# Designing a minibinder for a Streptomyces carboxymuconolactone decarboxylase family protein

The target was a carboxymuconolactone decarboxylase family protein from Streptomyces.

Target sequence: MTQRLNLYKAAPDIYKATLALSQQVGQGIDPGLKYLMELRASQINKCAFCIDMHTKDARHHGETEERISLVAAFDEADEFFSEKERAALAFTEAVTVLTDGHVPDAVYERVAKHWTEQEIAQLIGIIAVINTWNRFNVSARTPGGHYKPGQYA

Starting binder sequence: SDEEEAEAEFRELKEEFIEVLEEIFEEYADDPDLFDKYIDVDLVRKYSFSQLKEYHRHLMFMFMQLFEPEEAEEAKEILNSVMRRIVRVMQ

The two are predicted to dock like this:
Amino acid sequence: MTQRLNLYKAAPDIYKATLALSQQVGQGIDPGLKYLMELRASQINKCAFCIDMHTKDARHHGETEERISLVAAFDEADEFFSEKERAALAFTEAVTVLTDGHVPDAVYERVAKHWTEQEIAQLIGIIAVINTWNRFNVSARTPGGHYKPGQYA
Amino acid sequence: SDEEEAEAEFRELKEEFIEVLEEIFEEYADDPDLFDKYIDVDLVRKYSFSQLKEYHRHLMFMFMQLFEPEEAEEAKEILNSVMRRIVRVMQ
């Protein structure tokens, strides 16, 4: 599969601003959970590059194959995900697929049980930013399968 | 203290990270002014170690997008050399 557009070259200012935003989201959120949220959103949006990246980064940083495999069905896997994690993942799905019922009150109430307002704002930030990267890469047809994680360890 | 020494060394190595990143653009980019298009030095100076790790991940992909494949691999190794030293200090 050939990339149809190089958005880094075509729109450097957009990527520069998006990278700056990417560094601000997720403050105080467990990095392991952030990787899983990013992976789940990327699966929903079918972004091959992003699935490849977040799967390999999660694995490289010690995430188990069970949690990576089960993240797509996290609510049926309470042995592998805490309720706090499942609430954030349900929120990730709802905010990603807005046209399928927006963010239902039950989903928001669930996340509000376990996360402060400041943390929820950070969760929203994570989800918005990964959805942005998904759209960039899917639109550009960025190929998946060639990402190499953690080359500094 | 050990924490103060690590933070001071982190700040010094982060400056080296920025310098090496500029050198990468000088070596591999068609136009040396491209460094300023893609890199906000003032923001990078403010990054915590956690933020710098994530930023570095994005830079690895950026090199793949901007440079020829062999050049991108060389750029990644050059920057990774500095990053390994930062990780060693901050762990």
């Amino acid at each position: 599969m050939t990339q149809r557009l190089n958005l880094y070259k075509a729109a450097p200012d957009i990527y520069k601003a998006t990278l700056a935003l990417s560094q601000q989201v997720g403050q105080g959120i467990d990095p392991g959970l952030k990787y899983l949220m990013e992976l789940r959103a990327s699966q929903i949006n079918k972004c091959a590059f992003c699935i490849d990246m977040h799967t390999k980064d999660a694995r490289h940083h010690g995430e188990t194959e069970e949690r990576i495999s089960l993240v797509a069905a996290f609510d049926e896997a309470d042995e592998f995900f805490s309720e706090k994690e499942r609430a954030a993942l349900a929120f990730t799905e709802a905010v990603t697929v807005l046209t399928d019922g927006h963010v239902p009150d039950a989903v928001y109430e669930r996340v509000a049980k376990h996360w402060t307002e400041q943390e929820i704002a950070q969760l929203i930030g994570i989800i918005a930013v990964i959805n942005t990267w998904n759209r960039f890469n899917v639109s550009a047809r960025t190929p998946g399968g060639h990402y190499k994680p953690g080359q500094y360890a | 203290s050990d924490e103060e020494e690590a933070e001071a060394e982190f700040r010094e190595l982060k400056e080296e990270f920025i310098e090496v990143l500029e050198e990468i653009f000088e070596e591999y980019a068609d136009d040396p002014d491209l460094f300023d298009k893609y890199i906000d030095v003032d923001l990078v100076r403010k990054y915590s170690f956690s933020q710098l790790k994530e930023y570095h991940r994005h830079l690895m992909f950026m090199f793949m997008q901007l440079f020829e494949p062999e050049e991108a691999e060389e750029a990644k190794e050059i920057l990774n050399s500095v990053m390994r030293r930062i990780v060693r200090v901050m762990q």

All the structures and binding effects described here came from prediction, not from measurement.

## Helix 1 and the binder's main contact helices

Trial 1 made the mutation Y28F, and predicted binding was essentially unchanged. Position 28, in the binder's helix 1, had no steady contact with the target as either residue, so removing the hydroxyl probably mattered little. The starting design remained the template, the best design so far and the one on which the next trial was built.

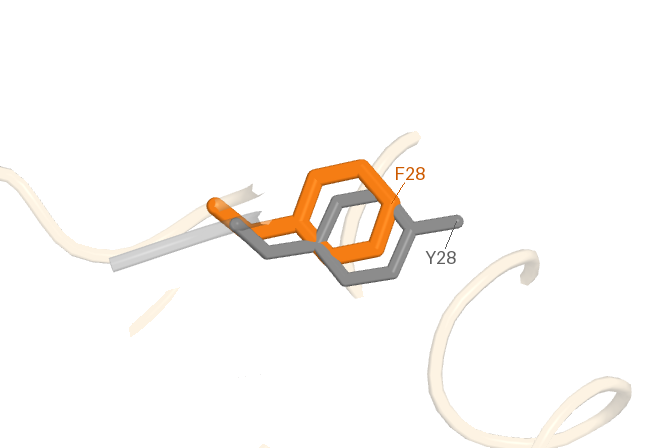
The binder's Y28F with no target residue near enough to draw, in the close-up colours of gray for the old side chain, orange for the new and blue for any target residues. Throughout, dashed lines are the polar contacts of just the one model drawn; the text counts only contacts that most of the models share.

Trial 2 combined L66F, E73D and R84E, and scored far below the template. The binder's L66, in helix 4, had rested against target Y8. In helix 5, R84 had lain against target Y152, while E73 had no regular partner. The variant could not be placed on the target with confidence. Crowding near Y8 or the charge reversal near Y152 might have been responsible, but neither was tested alone.

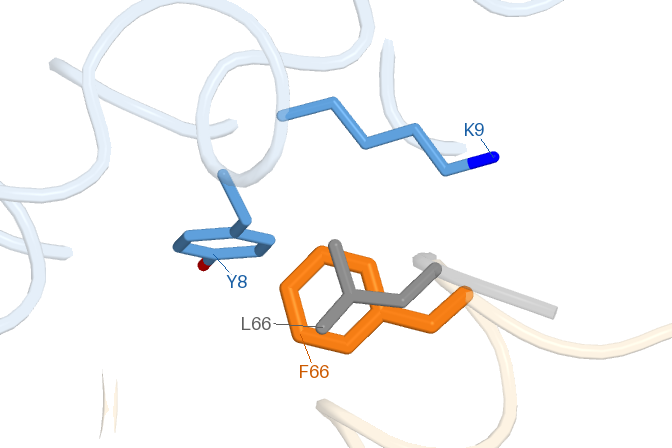
The binder's L66F, shown with target Y8 and K9.

Trial 3 brought in Y38M, R57H and E73Q, and the score stayed about level. In the binder's helix 2, Y38 had hydrogen-bonded to the backbone of target Y8 and packed against Y8 and P12. Methionine lost the bond, kept the packing and reached target Y15 too.

In helix 4, the binder's R57 had formed a salt bridge with target D57 and touched Y147, but had also sat near the like charge of target K34. Histidine gave up both charge interactions, hydrogen-bonded to target Y147 and the G150 backbone, and packed on Y147 and P149. Position 73 stayed out of contact. Gains and losses may have cancelled, and the template was kept.

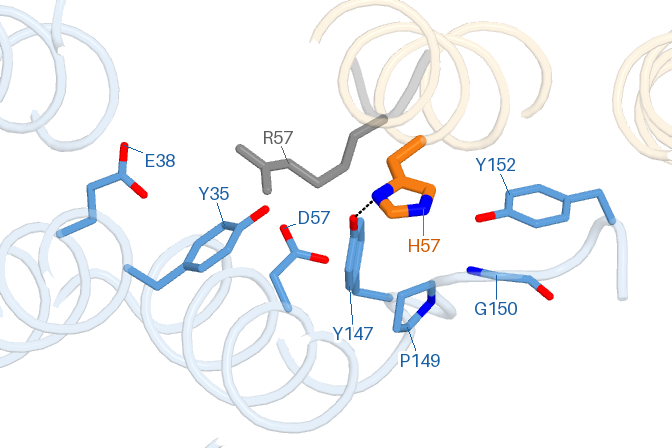
The binder's R57H among target Y35, E38, D57, Y147, P149, G150 and Y152.

Trial 4, with R57Y, F61M and R84Q, was far inferior by the score. The binder's F61, in helix 4, had packed against target Y8, F49 and T142. That ring was replaced along with the arginines facing target D57 and Y152, and no reliable bound arrangement emerged. So what happened here? With three contacts altered at once and no new ones to inspect, the cause stayed open.

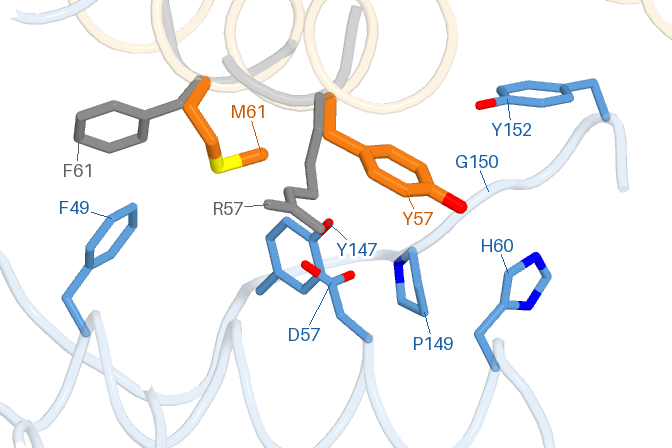
The binder's R57Y and F61M, with target residues including F49, D57, Y147 and Y152.

## The surfaces around target Q23 and Y8

In trial 5, Y47N, H58N and R84Y made the modelled interaction weaker. The binder's loop residue Y47 had leaned on target Q23, which the shorter asparagine only grazed. H58, in helix 4, had packed against target L19 and W133, and asparagine kept only L19. Tyrosine at binder position 84 held on to target Y152 and added A153, but contacts with target T142 and Q151 disappeared elsewhere. Trading two rings for small polar side chains plausibly left too little surface buried.

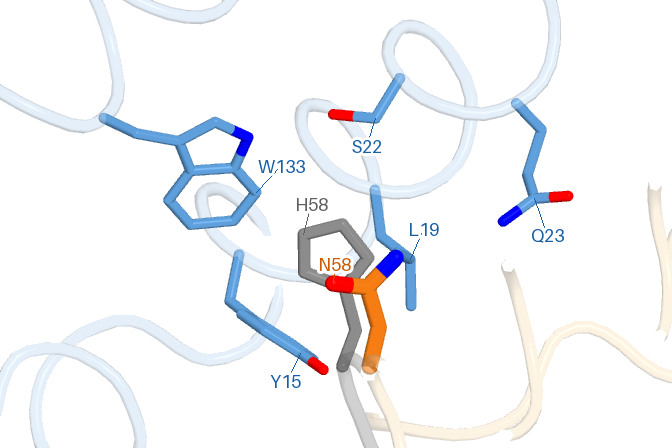
The binder's H58N beside target Y15, L19, S22, Q23 and W133.

Trial 6 tried Q51H, Q65T and R84F, and predicted binding was much weaker. Both glutamines had anchored the binder's helix 4. Q51 had hydrogen-bonded to the backbone of target Q23, while Q65 had bonded to target Q3, made a backbone hydrogen bond with N6 and packed on Y8. Histidine and threonine may have lacked the right geometry or reach, though the partner of target Y152 changed as well. The model offered no trustworthy complex in which to check.

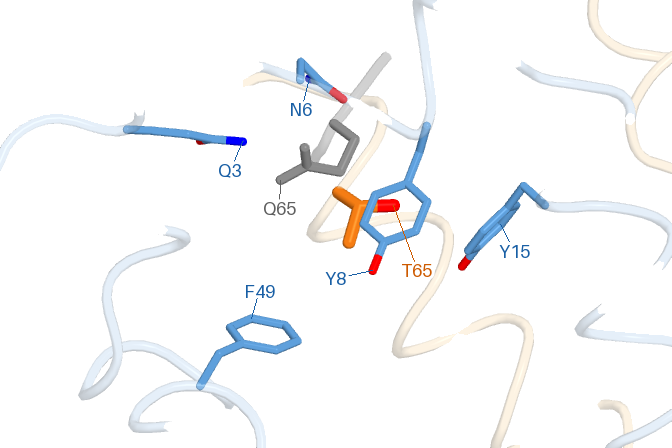
The binder's Q65T, shown with target Q3, N6, Y8, Y15 and F49.

Trial 7 introduced F61N, Q65N and K76L, and scored below the template. Asparagine at binder position 61 still touched target Y8 and F49, and even hydrogen-bonded to Y8, but lost T142. At position 65, shortening the side chain by one carbon cost the bond to target Q3, while the N6 and Y8 contacts survived. In helix 5, K76 had only brushed target Q151, and leucine made no lasting contact.

New salt bridges appeared elsewhere, from binder R57 to target E38 and from binder E73 to target K148. They apparently did not make up for the other changes, of which a polar amide against oily F49 and the missing Q3 bond were the likely liabilities.

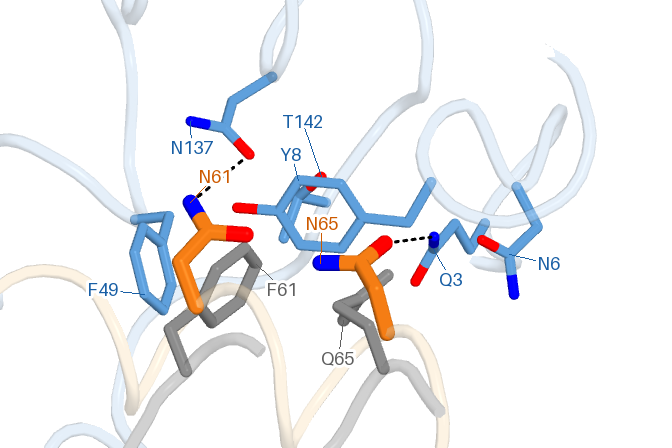
The binder's Q65N and F61N among target Q3, N6, Y8, F49, N137 and T142.

Trial 8 tested Y47K alone, and it was inferior by the score. Like the tyrosine, the binder's new lysine packed on target Q23, and it added a hydrogen bond there. Elsewhere, binder contacts with target L19 and Y15 appeared, while some with Q23, Y8 and Q151 were lost. Notice that an extra hydrogen bond did not ensure a better prediction. A broad ring may cover this spot better than a flexible polar chain, which would also fit the asparagine in trial 5.

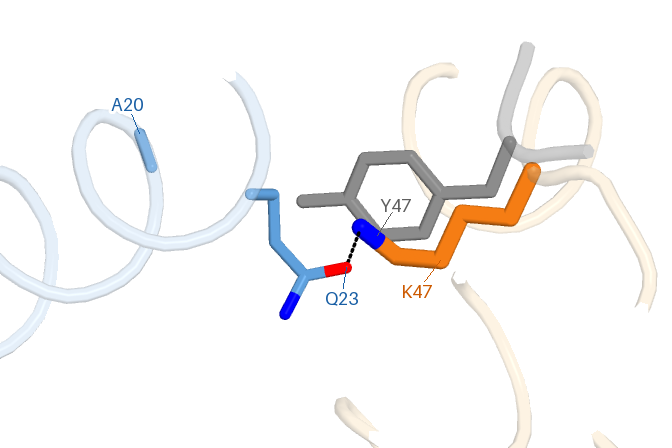
The binder's Y47K next to target A20 and Q23.

Trial 9 made L66I, with no appreciable change in the modelled interaction. Leucine had packed on target Y8, whereas isoleucine only skimmed Y8 and K9. Meanwhile the binder's Y55 gained contact with target L19, and its R57 no longer sat close to target K34. Close packing at position 66 seemed dispensable, or else was compensated. The starting design was still the template.

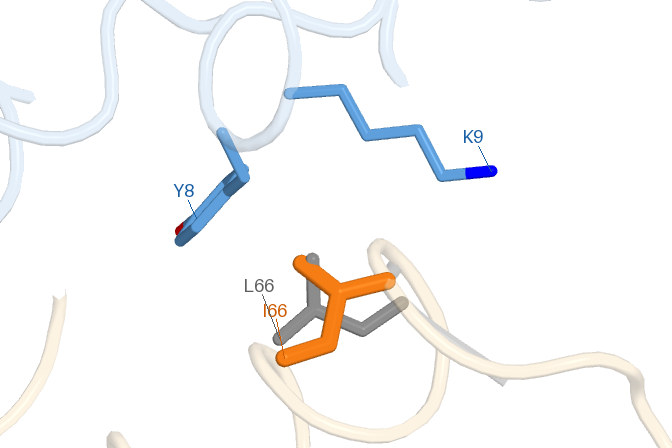
The binder's L66I near target Y8 and K9.

## The patch at target F49 and the binder's helix 2

Trial 10 made the single mutation F61I, and predicted binding was stronger. Phenylalanine had touched target Y8, F49 and T142. Isoleucine kept F49 and met M53 and Y147 in place of the other two, and the binder's N80 gained contact with target Y152. Why might a smaller residue help? The compact, branched hydrocarbon probably fitted this nonpolar patch better than a flat ring, without the cost of burying a polar group such as asparagine. This variant became the template.

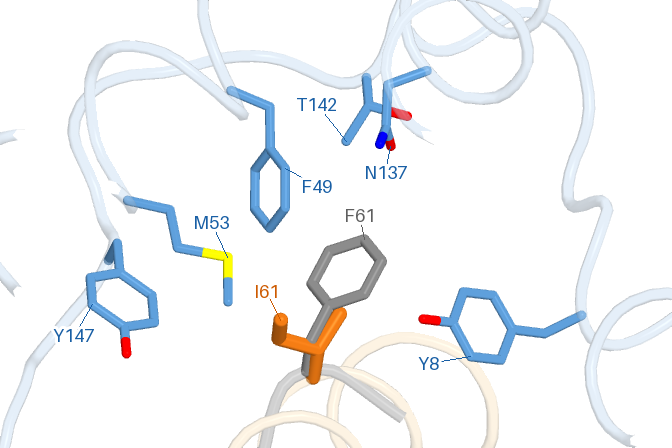
The binder's F61I among target Y8, F49, M53, N137, T142 and Y147.

Trial 11 added Y38L, E54F and R85E, and scored above that template. Like the earlier methionine, leucine at binder position 38 gave up the hydrogen bond to the target Y8 backbone and packed on Y8, P12 and Y15. In helix 4, phenylalanine at position 54 lost glutamate's salt bridge with target K34, but lay against S22 as well as Q23. Position 85, in helix 5, had no steady partner before or after.

Elsewhere, the binder's D30 gained a salt bridge with target K9 and its K37 a backbone hydrogen bond with target K16, while its H58 lost target W133. Broader nonpolar packing may have outweighed the lost polar contacts, though no one mutation could take the credit. All three were carried forward.

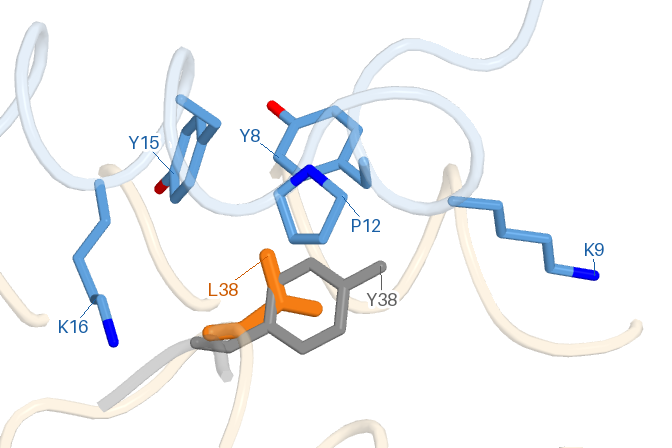
The binder's Y38L beside target Y8, K9, P12, Y15 and K16.

## The rim of the interface

Trial 12 made K76Q, and it scored about the same as the template. The binder's lysine had hardly reached target Q151, and glutamine formed no steady contact. A hydrogen bond from binder N80 to the target Q151 backbone also vanished, at no evident cost. The mutation was not kept.

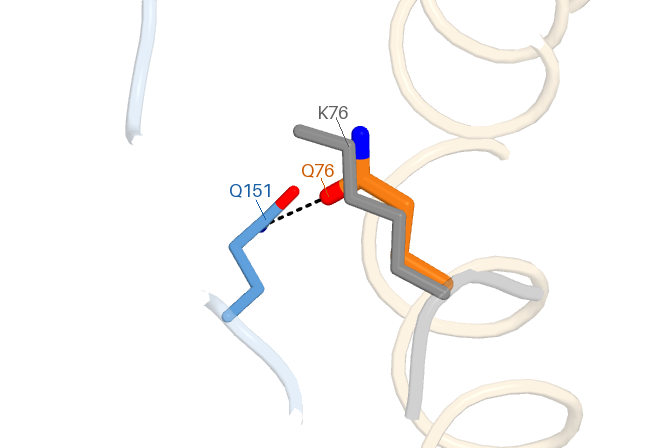
The binder's K76Q, shown with target Q151.

Trial 13 combined I39V, L43E and S81E, and was superior by the score. The binder's loop position 39 just grazed target K16 with either residue. L43, in helix 3, by then only brushed target A20, and glutamate lost that contact. Position 81, in helix 5, stayed clear of the target. The binder's H58 did regain target W133, but the mutated residues' own contacts did not explain the gain. This variant became the template.

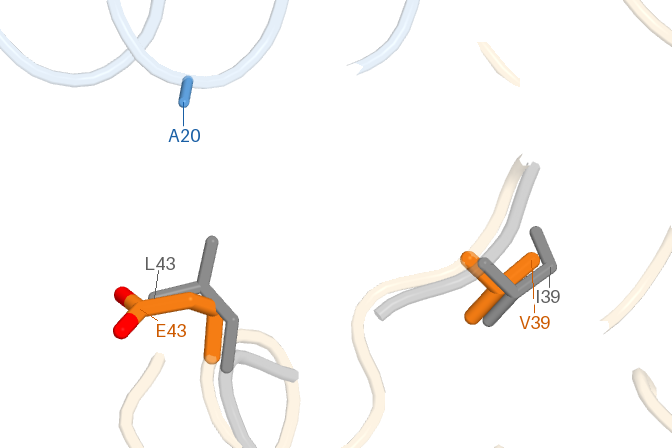
The binder's I39V and L43E, with target A20.

Trial 14 tried K53L, and predicted binding held steady. Both residues packed from the binder's helix 4 against target Y152, which suggested that lysine's hydrocarbon stem served as well as leucine. Binder K76 gained contact with target Q151, and binder R84 hydrogen-bonded to the target Y152 backbone, but the template was not displaced.

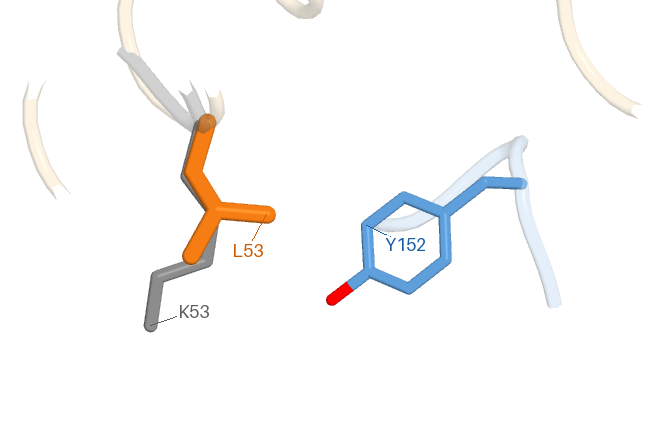
The binder's K53L against target Y152.

Trial 15 made E22K, D36E and M64Q, leaving the modelled interaction much as it was. Binder positions 22, in helix 1, and 64, in helix 4, had no steady target contact before or after. In helix 2, D36 had made a backbone hydrogen bond with target K16, whereas glutamate scarcely touched it. That bond seemed to count for little here, and the mutations were set aside.

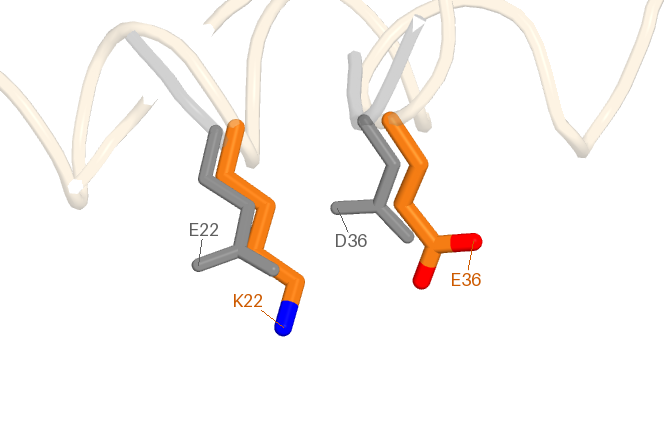
The binder's D36E and E22K, with no target residue close enough to be drawn.

## What the target wants from a binder

The best design came from trial 13 and carried Y38L, I39V, L43E, E54F, F61I, S81E and R85E. It scored far above the starting design, and its interface was predicted with confidence.

Final binder sequence: SDEEEAEAEFRELKEEFIEVLEEIFEEYADDPDLFDKLVDVDEVRKYSFSQLKFYHRHLMIMFMQLFEPEEAEEAKEILNEVMREIVRVMQ

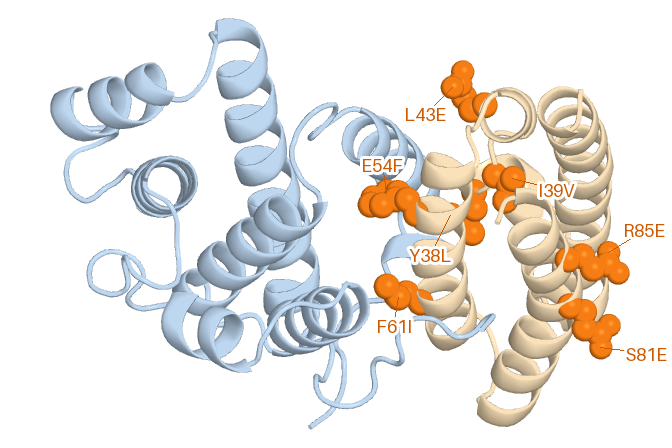
The whole final complex, with the target in pale blue, the binder in pale orange and the side chains that differ from the start as orange spheres.

The predictions favored an interface carried mainly by the binder's helix 4. The clearest preferences came from single mutations: compact, nonpolar isoleucine at position 61, against target F49, M53 and Y147, and tyrosine over lysine at loop position 47, against target Q23.

Combined mutations gave more tentative support to an aliphatic residue at binder position 38, over target Y8, P12 and Y15, and to a ring at 54, over target S22 and Q23. They also favored keeping the binder's H58 against target L19 and W133, and its Q51 and Q65 for hydrogen bonds to target Q23, Q3 and N6. Binder R57 retained its salt bridge with target D57, although a variant with histidine scored similarly.

Target Y152 was surrounded by binder K53, H56, N80, M83, R84 and V87. Every variant that replaced R84 scored lower, but always with other mutations present, so keeping it was only the cautious choice. Conservative swaps at binder positions 28, 66 and 76 made little difference.

The predictions argued against shrinking the binder's contact residues at 47, 58, 61 and 65 to asparagine, at least in the combinations tried, and against seeking an extra hydrogen bond or salt bridge at the expense of well-fitted packing.